# A minibinder against a CarD family transcriptional regulator

The binder covers a surface with two distinct parts on a CarD family transcriptional regulator from Bacillota. One is a largely helical face of leucines, methionines and lysines, and the other is an exposed strand edge beside it. The binder is a 66-residue miniprotein.

Target sequence, possibly one domain of the protein: MFSVGDLVVHPMHGAGVIDAIVQEKVAGSTQDYYVFKMPVGGLLLKIPTANSQTIGVRSVIQRPEAEALIAAIPSLAVEESSNWNKRYRENLLRMKSGDLYEVARVIKGLMFRERKRGLSNGERKMLHTARQILLSELVLAEDSGYEEVERRVEQAMLQTPEIQR

Starting binder: GMTPKERQELIDYLEVQLDMVLLDPDDYNYPGILEPRDAGITVVAINAKELAEGLREAIRQLKAMQ

Predicted complex (target, then binder):
Amino acid sequence: MFSVGDLVVHPMHGAGVIDAIVQEKVAGSTQDYYVFKMPVGGLLLKIPTANSQTIGVRSVIQRPEAEALIAAIPSLAVEESSNWNKRYRENLLRMKSGDLYEVARVIKGLMFRERKRGLSNGERKMLHTARQILLSELVLAEDSGYEEVERRVEQAMLQTPEIQR
Amino acid sequence: GMTPKERQELIDYLEVQLDMVLLDPDDYNYPGILEPRDAGITVVAINAKELAEGLREAIRQLKAMQ
Repeated sequence: MFSVGDLVVHPMHGAGVIDAIVQEKVAGSTQDYYVFKMPVGGLLLKIPTANSQTIGVRSVIQRPEAEALIAAIPSLAVEESSNWNKRYRENLLRMKSGDLYEVARVIKGLMFRERKRGLSNGERKMLHTARQILLSELVLAEDSGYEEVERRVEQAMLQTPEIQR
Repeated sequence: GMTPKERQELIDYLEVQLDMVLLDPDDYNYPGILEPRDAGITVVAINAKELAEGLREAIRQLKAMQ
């Protein structure tokens, strides 16, 4: 059960703050709904309080976990199938998983592909969405400005793994 | 109002969301309400099938806006 002001994550939409708990009547049934604004401009999401855990809503990660993720990004392996349909499906599964390391792998793989070959329209949309999912949570977890977190993540994505000096 | 750039970004976002819903609709059961705040569109879903249909309609309406 979450409260107003809690920092939460929807696995498909990213992170936000619970803005209110309201009653809504849907198909003749009245239930309580969490109301929260999603990172995509203008999207308001209302989810029944009774179903939030089944849907996969969870608390935003803590700062140490966010720092560990950012530090791990340079070491994330990036593999791409030559089959576009398989690659796209696997990336959708990663984005849907609720695992930030998997979302980061999607972003890194698409960024490398963009530099090497370019992206299809579907892949460009996926990259933008995956970045919004990841950055929305990290901004809240770091309690930092969006531009600062975006810069740190982008730099980590573009680094190659380094041998300890 | 939403700018044309913001509308296109929302359309793109919803298309990826639709793809995720359609990936395995039998494993997806998310009753809920989605409202693009500045578009006057409300998506009400009691299951993944209705969510997919609502997303398709929302995308169609957003594309029809000038």

The binder's first helix lies across target M12, H13 and the helical residues Y88, L92, K96, K125 and T129. A binder loop then passes target I55 and leads into the first strand, which pairs with the target's backbone at L44 and K46.

All structures and binding outcomes here are computer predictions rather than measurements. Each mutant is built on and compared with the reference, meaning the best design up to that point, and replacements always refer to the binder.

## M20W

M20W, in the first helix, ranks worse than the starting design. The methionine rests against target M12, M95 and K96, and its backbone hydrogen-bonds to K96. Tryptophan still touches M12 and K96 but loses M95 and the hydrogen bond. A flexible chain probably settles among these side chains more easily than a broad, rigid ring.

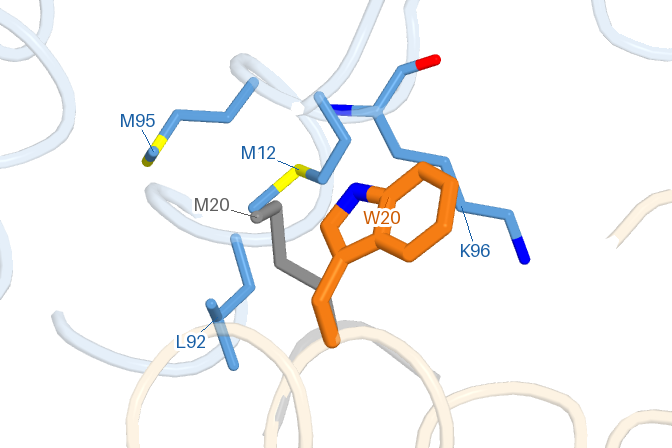
M20W near target M12, L92, M95 and K96, with the old side chain in gray, the new one in orange and target residues in blue. Here and below, any dashes link polar atoms that lie close in one sampled model; the discussion ignores those that don't recur across predictions.

## E35Y

E35Y, in the first strand, leaves predicted affinity about where it was. Tyrosine gives up the glutamate's salt bridge to target K46 but keeps both the packing and the backbone hydrogen bond with target L44. The charge pair seems dispensable, as exposed salt bridges often are.

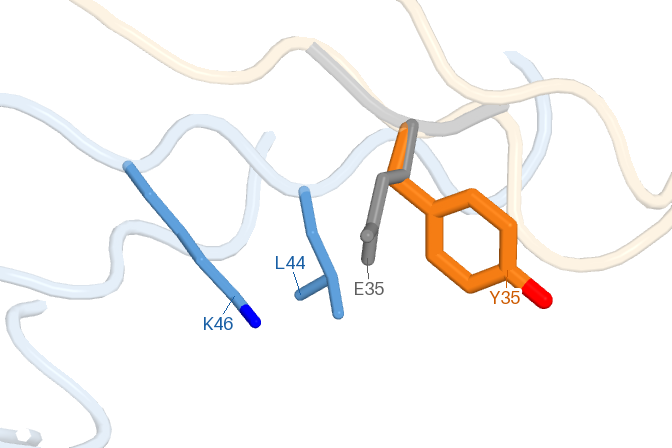
E35Y beside target L44 and K46.

## R37S

With R37S, in the loop after that strand, the ranking hardly moves. Arginine touches target G42 and makes a backbone hydrogen bond with it, but also brings its positive charge close to target K37. Serine has no persistent contact with the target. Lost contact and relieved repulsion may cancel, or neither may matter much.

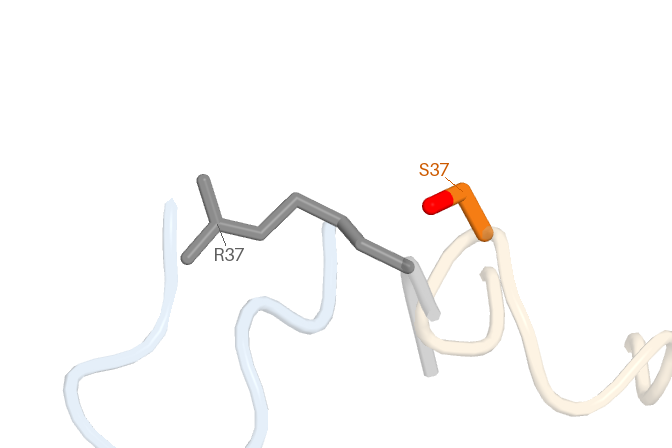
R37S, with the old binder superimposed on the new pose and no target residue near enough to draw.

## D19Y

The calculation disfavors D19Y, in the first helix. Both side chains pack against target Y88 and L92, but only aspartate hydrogen-bonds to Y88. Farther away, binder R37 loses its backbone bond to target G42. The likely lesson is that a short acceptor suits the Y88 hydroxyl, and extra aromatic surface does not make up for it.

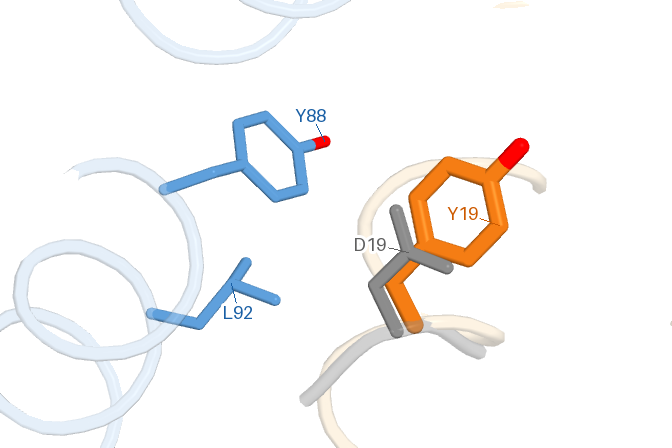
D19Y beside target Y88 and L92.

## V44I

V44I, in the binder's second strand, ranks about level with the reference. Valine and isoleucine both lie against target V26. The added methyl group finds no new partner, so either branched hydrophobic residue appears adequate.

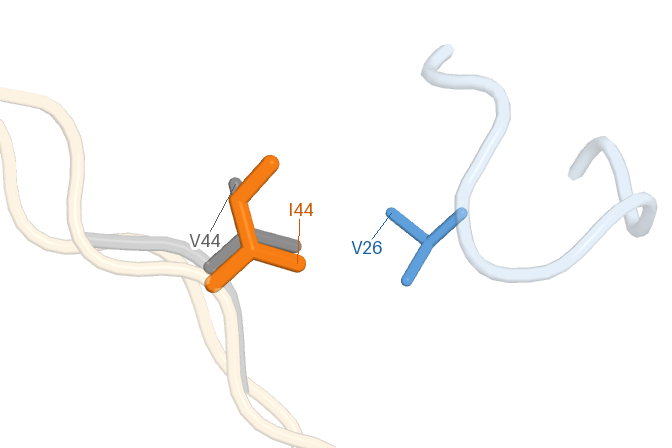
V44I next to target V26.

## Y30L

Y30L, in the loop before the first strand, brings no clear change in predicted binding. Tyrosine lies against target M12 and I55, whereas leucine makes no lasting contact. The ring's packing apparently contributes little.

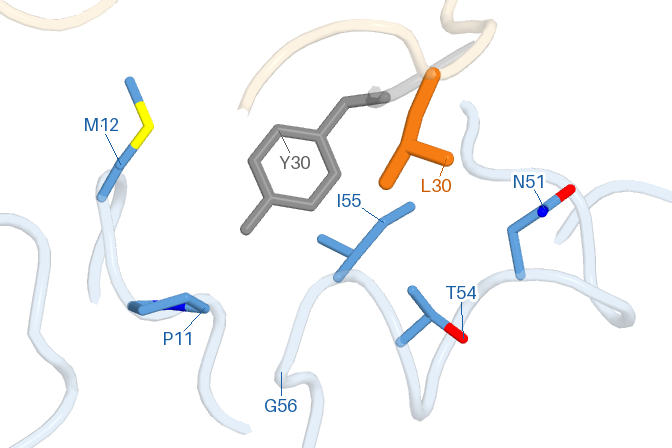
Y30L with target P11, M12, N51, T54, I55 and G56.

## Y30F

Y30F is neither favored nor disfavored. Although phenylalanine lacks only the hydroxyl, it too fails to hold the contacts with target M12 and I55. Binder R37 picks up packing against target L44 as binder E35 lets go of it.

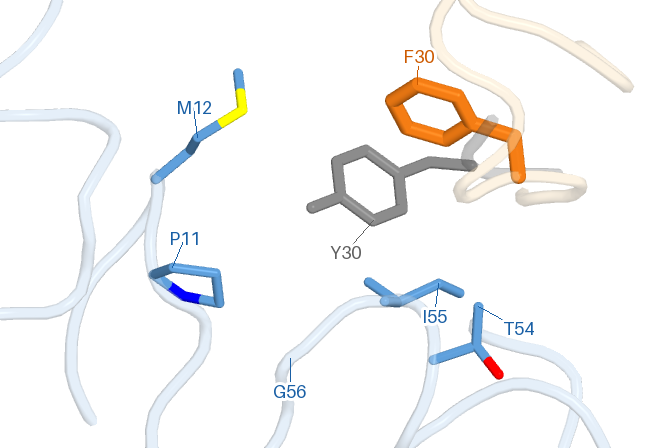
Y30F with target P11, M12, T54, I55 and G56.

## Y30W

For Y30W, predicted affinity is again essentially unchanged. The larger ring keeps the contact with target M12 and loses I55, so added bulk finds no extra grip on this hydrophobic patch.

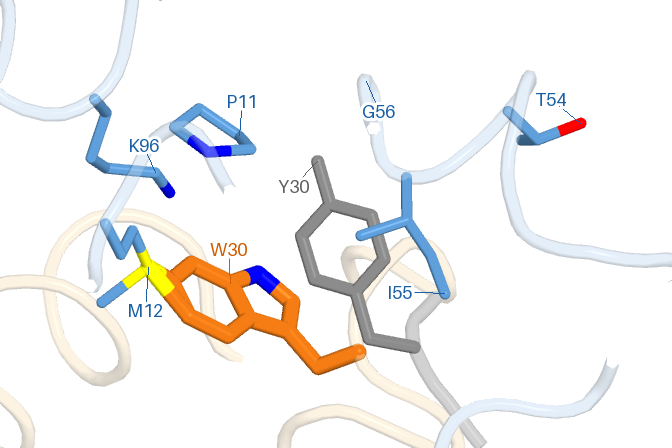
Y30W among target residues including M12, I55 and K96.

## Y30V

Y30V also ranks alongside the reference. The short valine stays in contact with neither target M12 nor I55. With side chains from valine to tryptophan all tolerated, position 30 looks peripheral. Binder Y28 also leaves target M12, as it does in several other neutral mutants, so that contact seems expendable too.

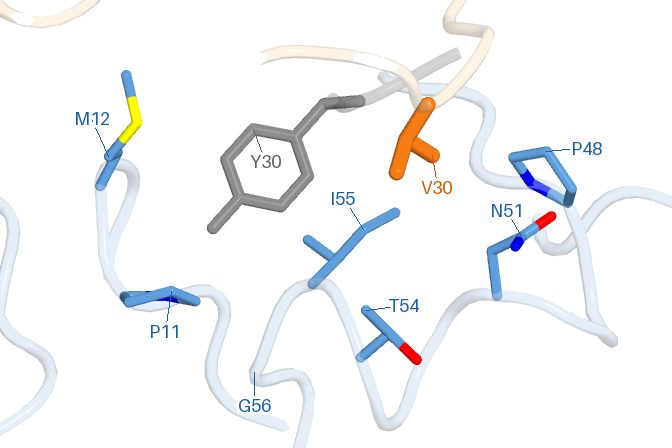
Y30V among target residues including M12, P48, N51 and I55.

## L34S

L34S, in the first strand, gives a large predicted loss. Leucine packs against target L43 and L45, and the small, polar serine holds neither. Its neighbors are disturbed as well: binder P31 leaves target P48 and N51, and binder I33 leaves target E24. Binder L10 now touches L43, evidently without compensating. I read L34 as a hydrophobic anchor that covers the two target leucines and helps seat the whole strand.

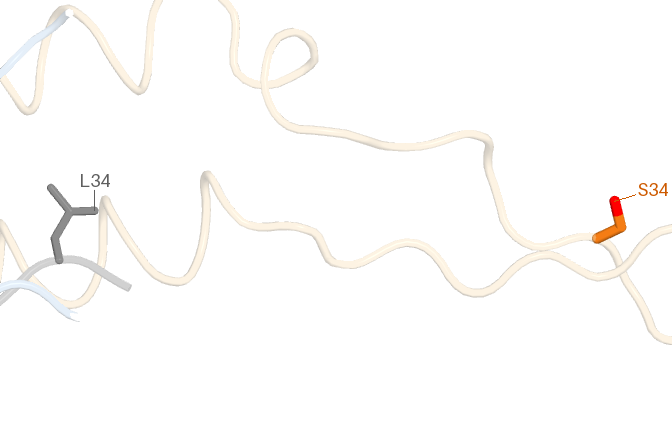
L34S, with the old binder overlaid on the new pose and no target residue within drawing range.

## D38K

D38K, in the loop following the first strand, ranks better and becomes the reference. Neither aspartate nor lysine makes a stable contact with the target, so the differences lie elsewhere. Binder D27 gains a salt bridge to target K96, binder Y30 reaches target N51, and binder P31 trades N51 for target V26. The charge reversal may shift how the binder settles, but no direct contact explains the gain.

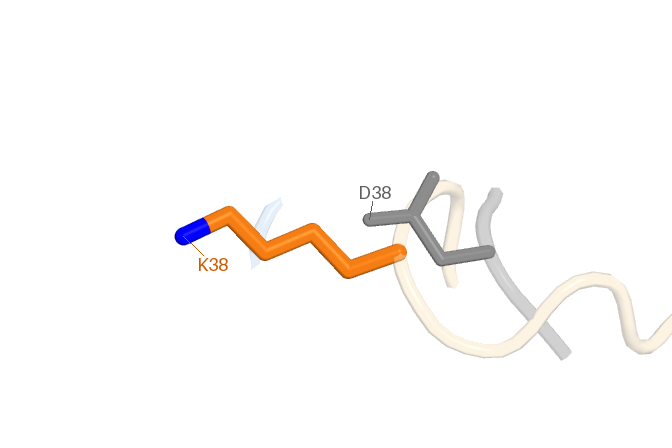
D38K, with no target residue close enough to be shown.

## I33M

On the D38K background, I33M in the first strand lowers predicted affinity. Isoleucine packs against target E24, V26 and K46. Methionine keeps E24, K46 and the backbone hydrogen bond to K46, but exchanges V26 for target Y33. Binder P31 also loses V26, and binder Y30 loses target N51. Isoleucine's β-branched shape favors a strand and probably fits better against V26.

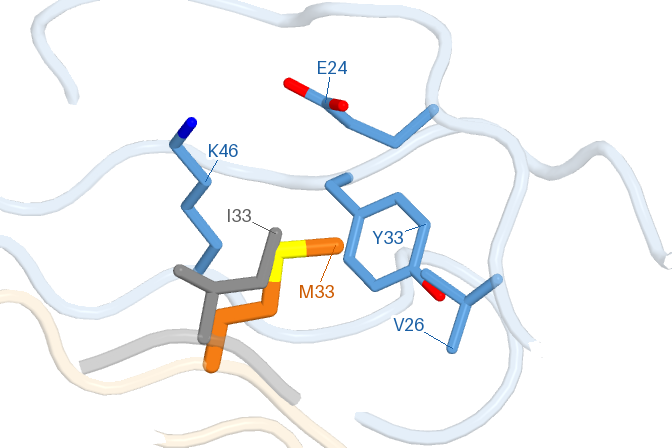
I33M with target E24, V26, Y33 and K46.

## E35D

E35D is a predicted loss. In this reference the glutamate's only steady interaction is its backbone hydrogen bond to target L44, which aspartate keeps while adding some packing there. Nearby, binder P31 loses target V26 and binder Y30 loses target I55. Since uncharged tyrosine is tolerated in the starting design, charge is an unlikely explanation. Aspartate's poor strand propensity is a more plausible one.

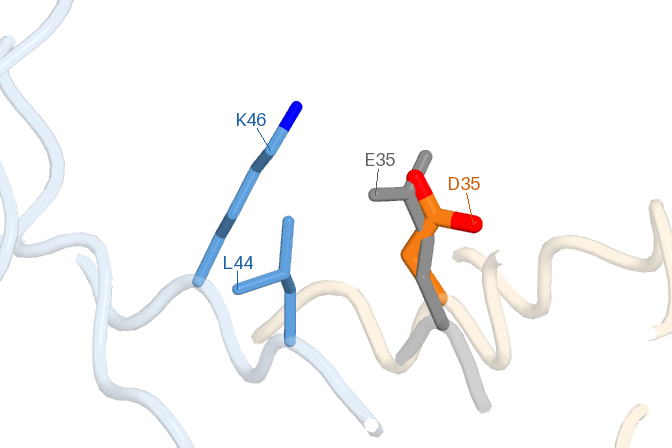
E35D beside target L44 and K46.

## G32Q

Predicted affinity rises with G32Q, at the start of the first strand, making D38K/G32Q the reference. Glycine only grazes target Y33 and K46, and glutamine is similarly light on target L45, K46 and I47. The one new contact elsewhere is between binder P31 and target Y33. With so little direct packing, the benefit may come from replacing a flexible glycine with a residue better suited to a strand.

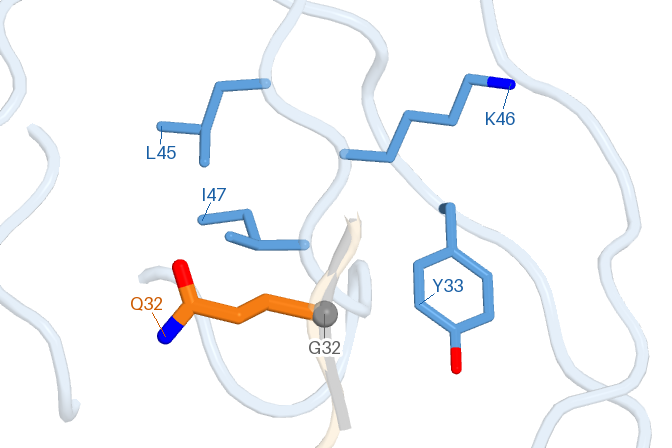
G32Q near target Y33, L45, K46 and I47.

## P31F

P31F, in the loop just before that glutamine, ranks below the new reference. Proline fits against target V26, Y33 and P48. Phenylalanine retains the last two, but both it and binder I33 lose V26. New contacts from binder Q17 to target M12, and from binder M20 to target L92 and K96, apparently do not offset this. Proline's compact ring and constrained backbone probably suit the turn into the strand.

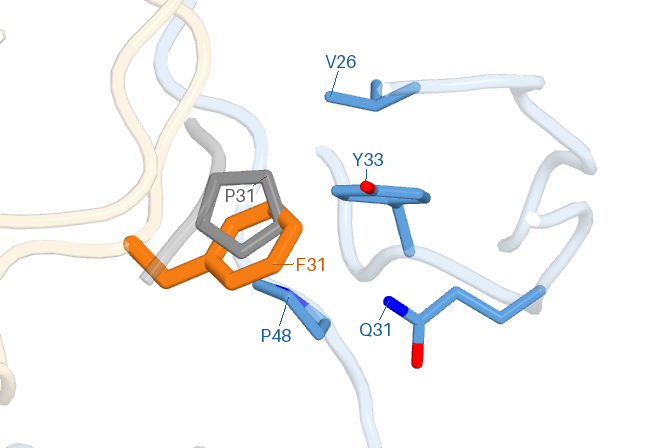
P31F with target V26, Q31, Y33 and P48.

## R37K

R37K makes no appreciable difference to the ranking and is not carried forward. Arginine in this reference lies against target L44, while lysine touches target G42 instead. Together with the serine result, this suggests a permissive loop position.

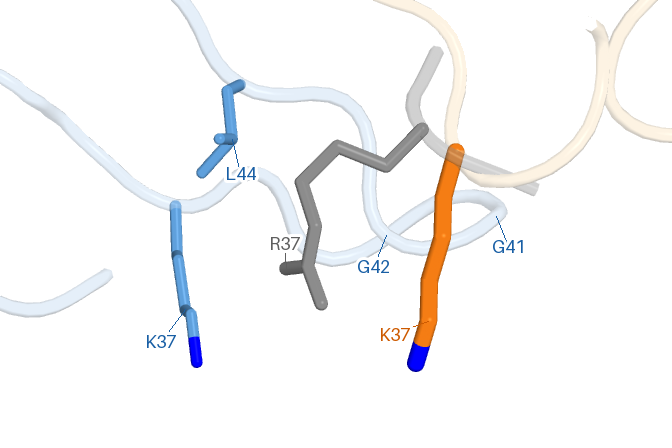
Binder R37K near target K37, G41, G42 and L44.

## The final design

The best design is D38K/G32Q. It ranks far better than the start, and its interface is predicted with confidence.

Final binder: GMTPKERQELIDYLEVQLDMVLLDPDDYNYPQILEPRKAGITVVAINAKELAEGLREAIRQLKAMQ

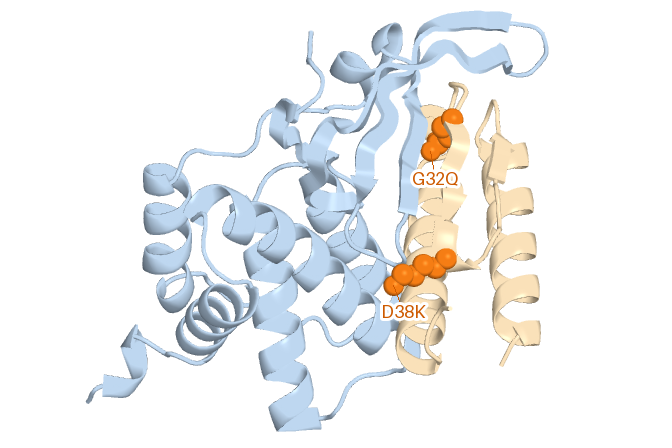
The final complex, with the target in pale blue, the binder in pale orange and the side chains changed by D38K/G32Q as orange spheres.

## What this target wants

Along the target's strand edge, the predictions favor a well-formed binder strand with backbone hydrogen bonds to target L44 and K46. Binder position 34 needs a hydrophobic side chain such as leucine against the L43/L45 patch, and serine there gives the largest predicted loss. Isoleucine at 33 and proline at 31 are preferred, both contacting target V26. Glutamine is favored over glycine at 32, and lysine over aspartate at 38, though neither packs firmly on the target.

On the helical face, the calculation prefers binder D19 as a hydrogen-bond partner for target Y88, and the flexible binder M20 against target M12, M95 and K96. The final model also has binder Y13 and Q17 on target H13, binder V16 and L23 supplying hydrophobic packing, and binder E15, D24 and D27 pairing with target K125 and K96, although no mutant tests these.

Binder positions 30, 37 and 44 tolerate every replacement tried. The predictions argue against a small polar residue at 34, methionine at 33, aspartate at 35, and bulky aromatic rings at 19, 20 and 31.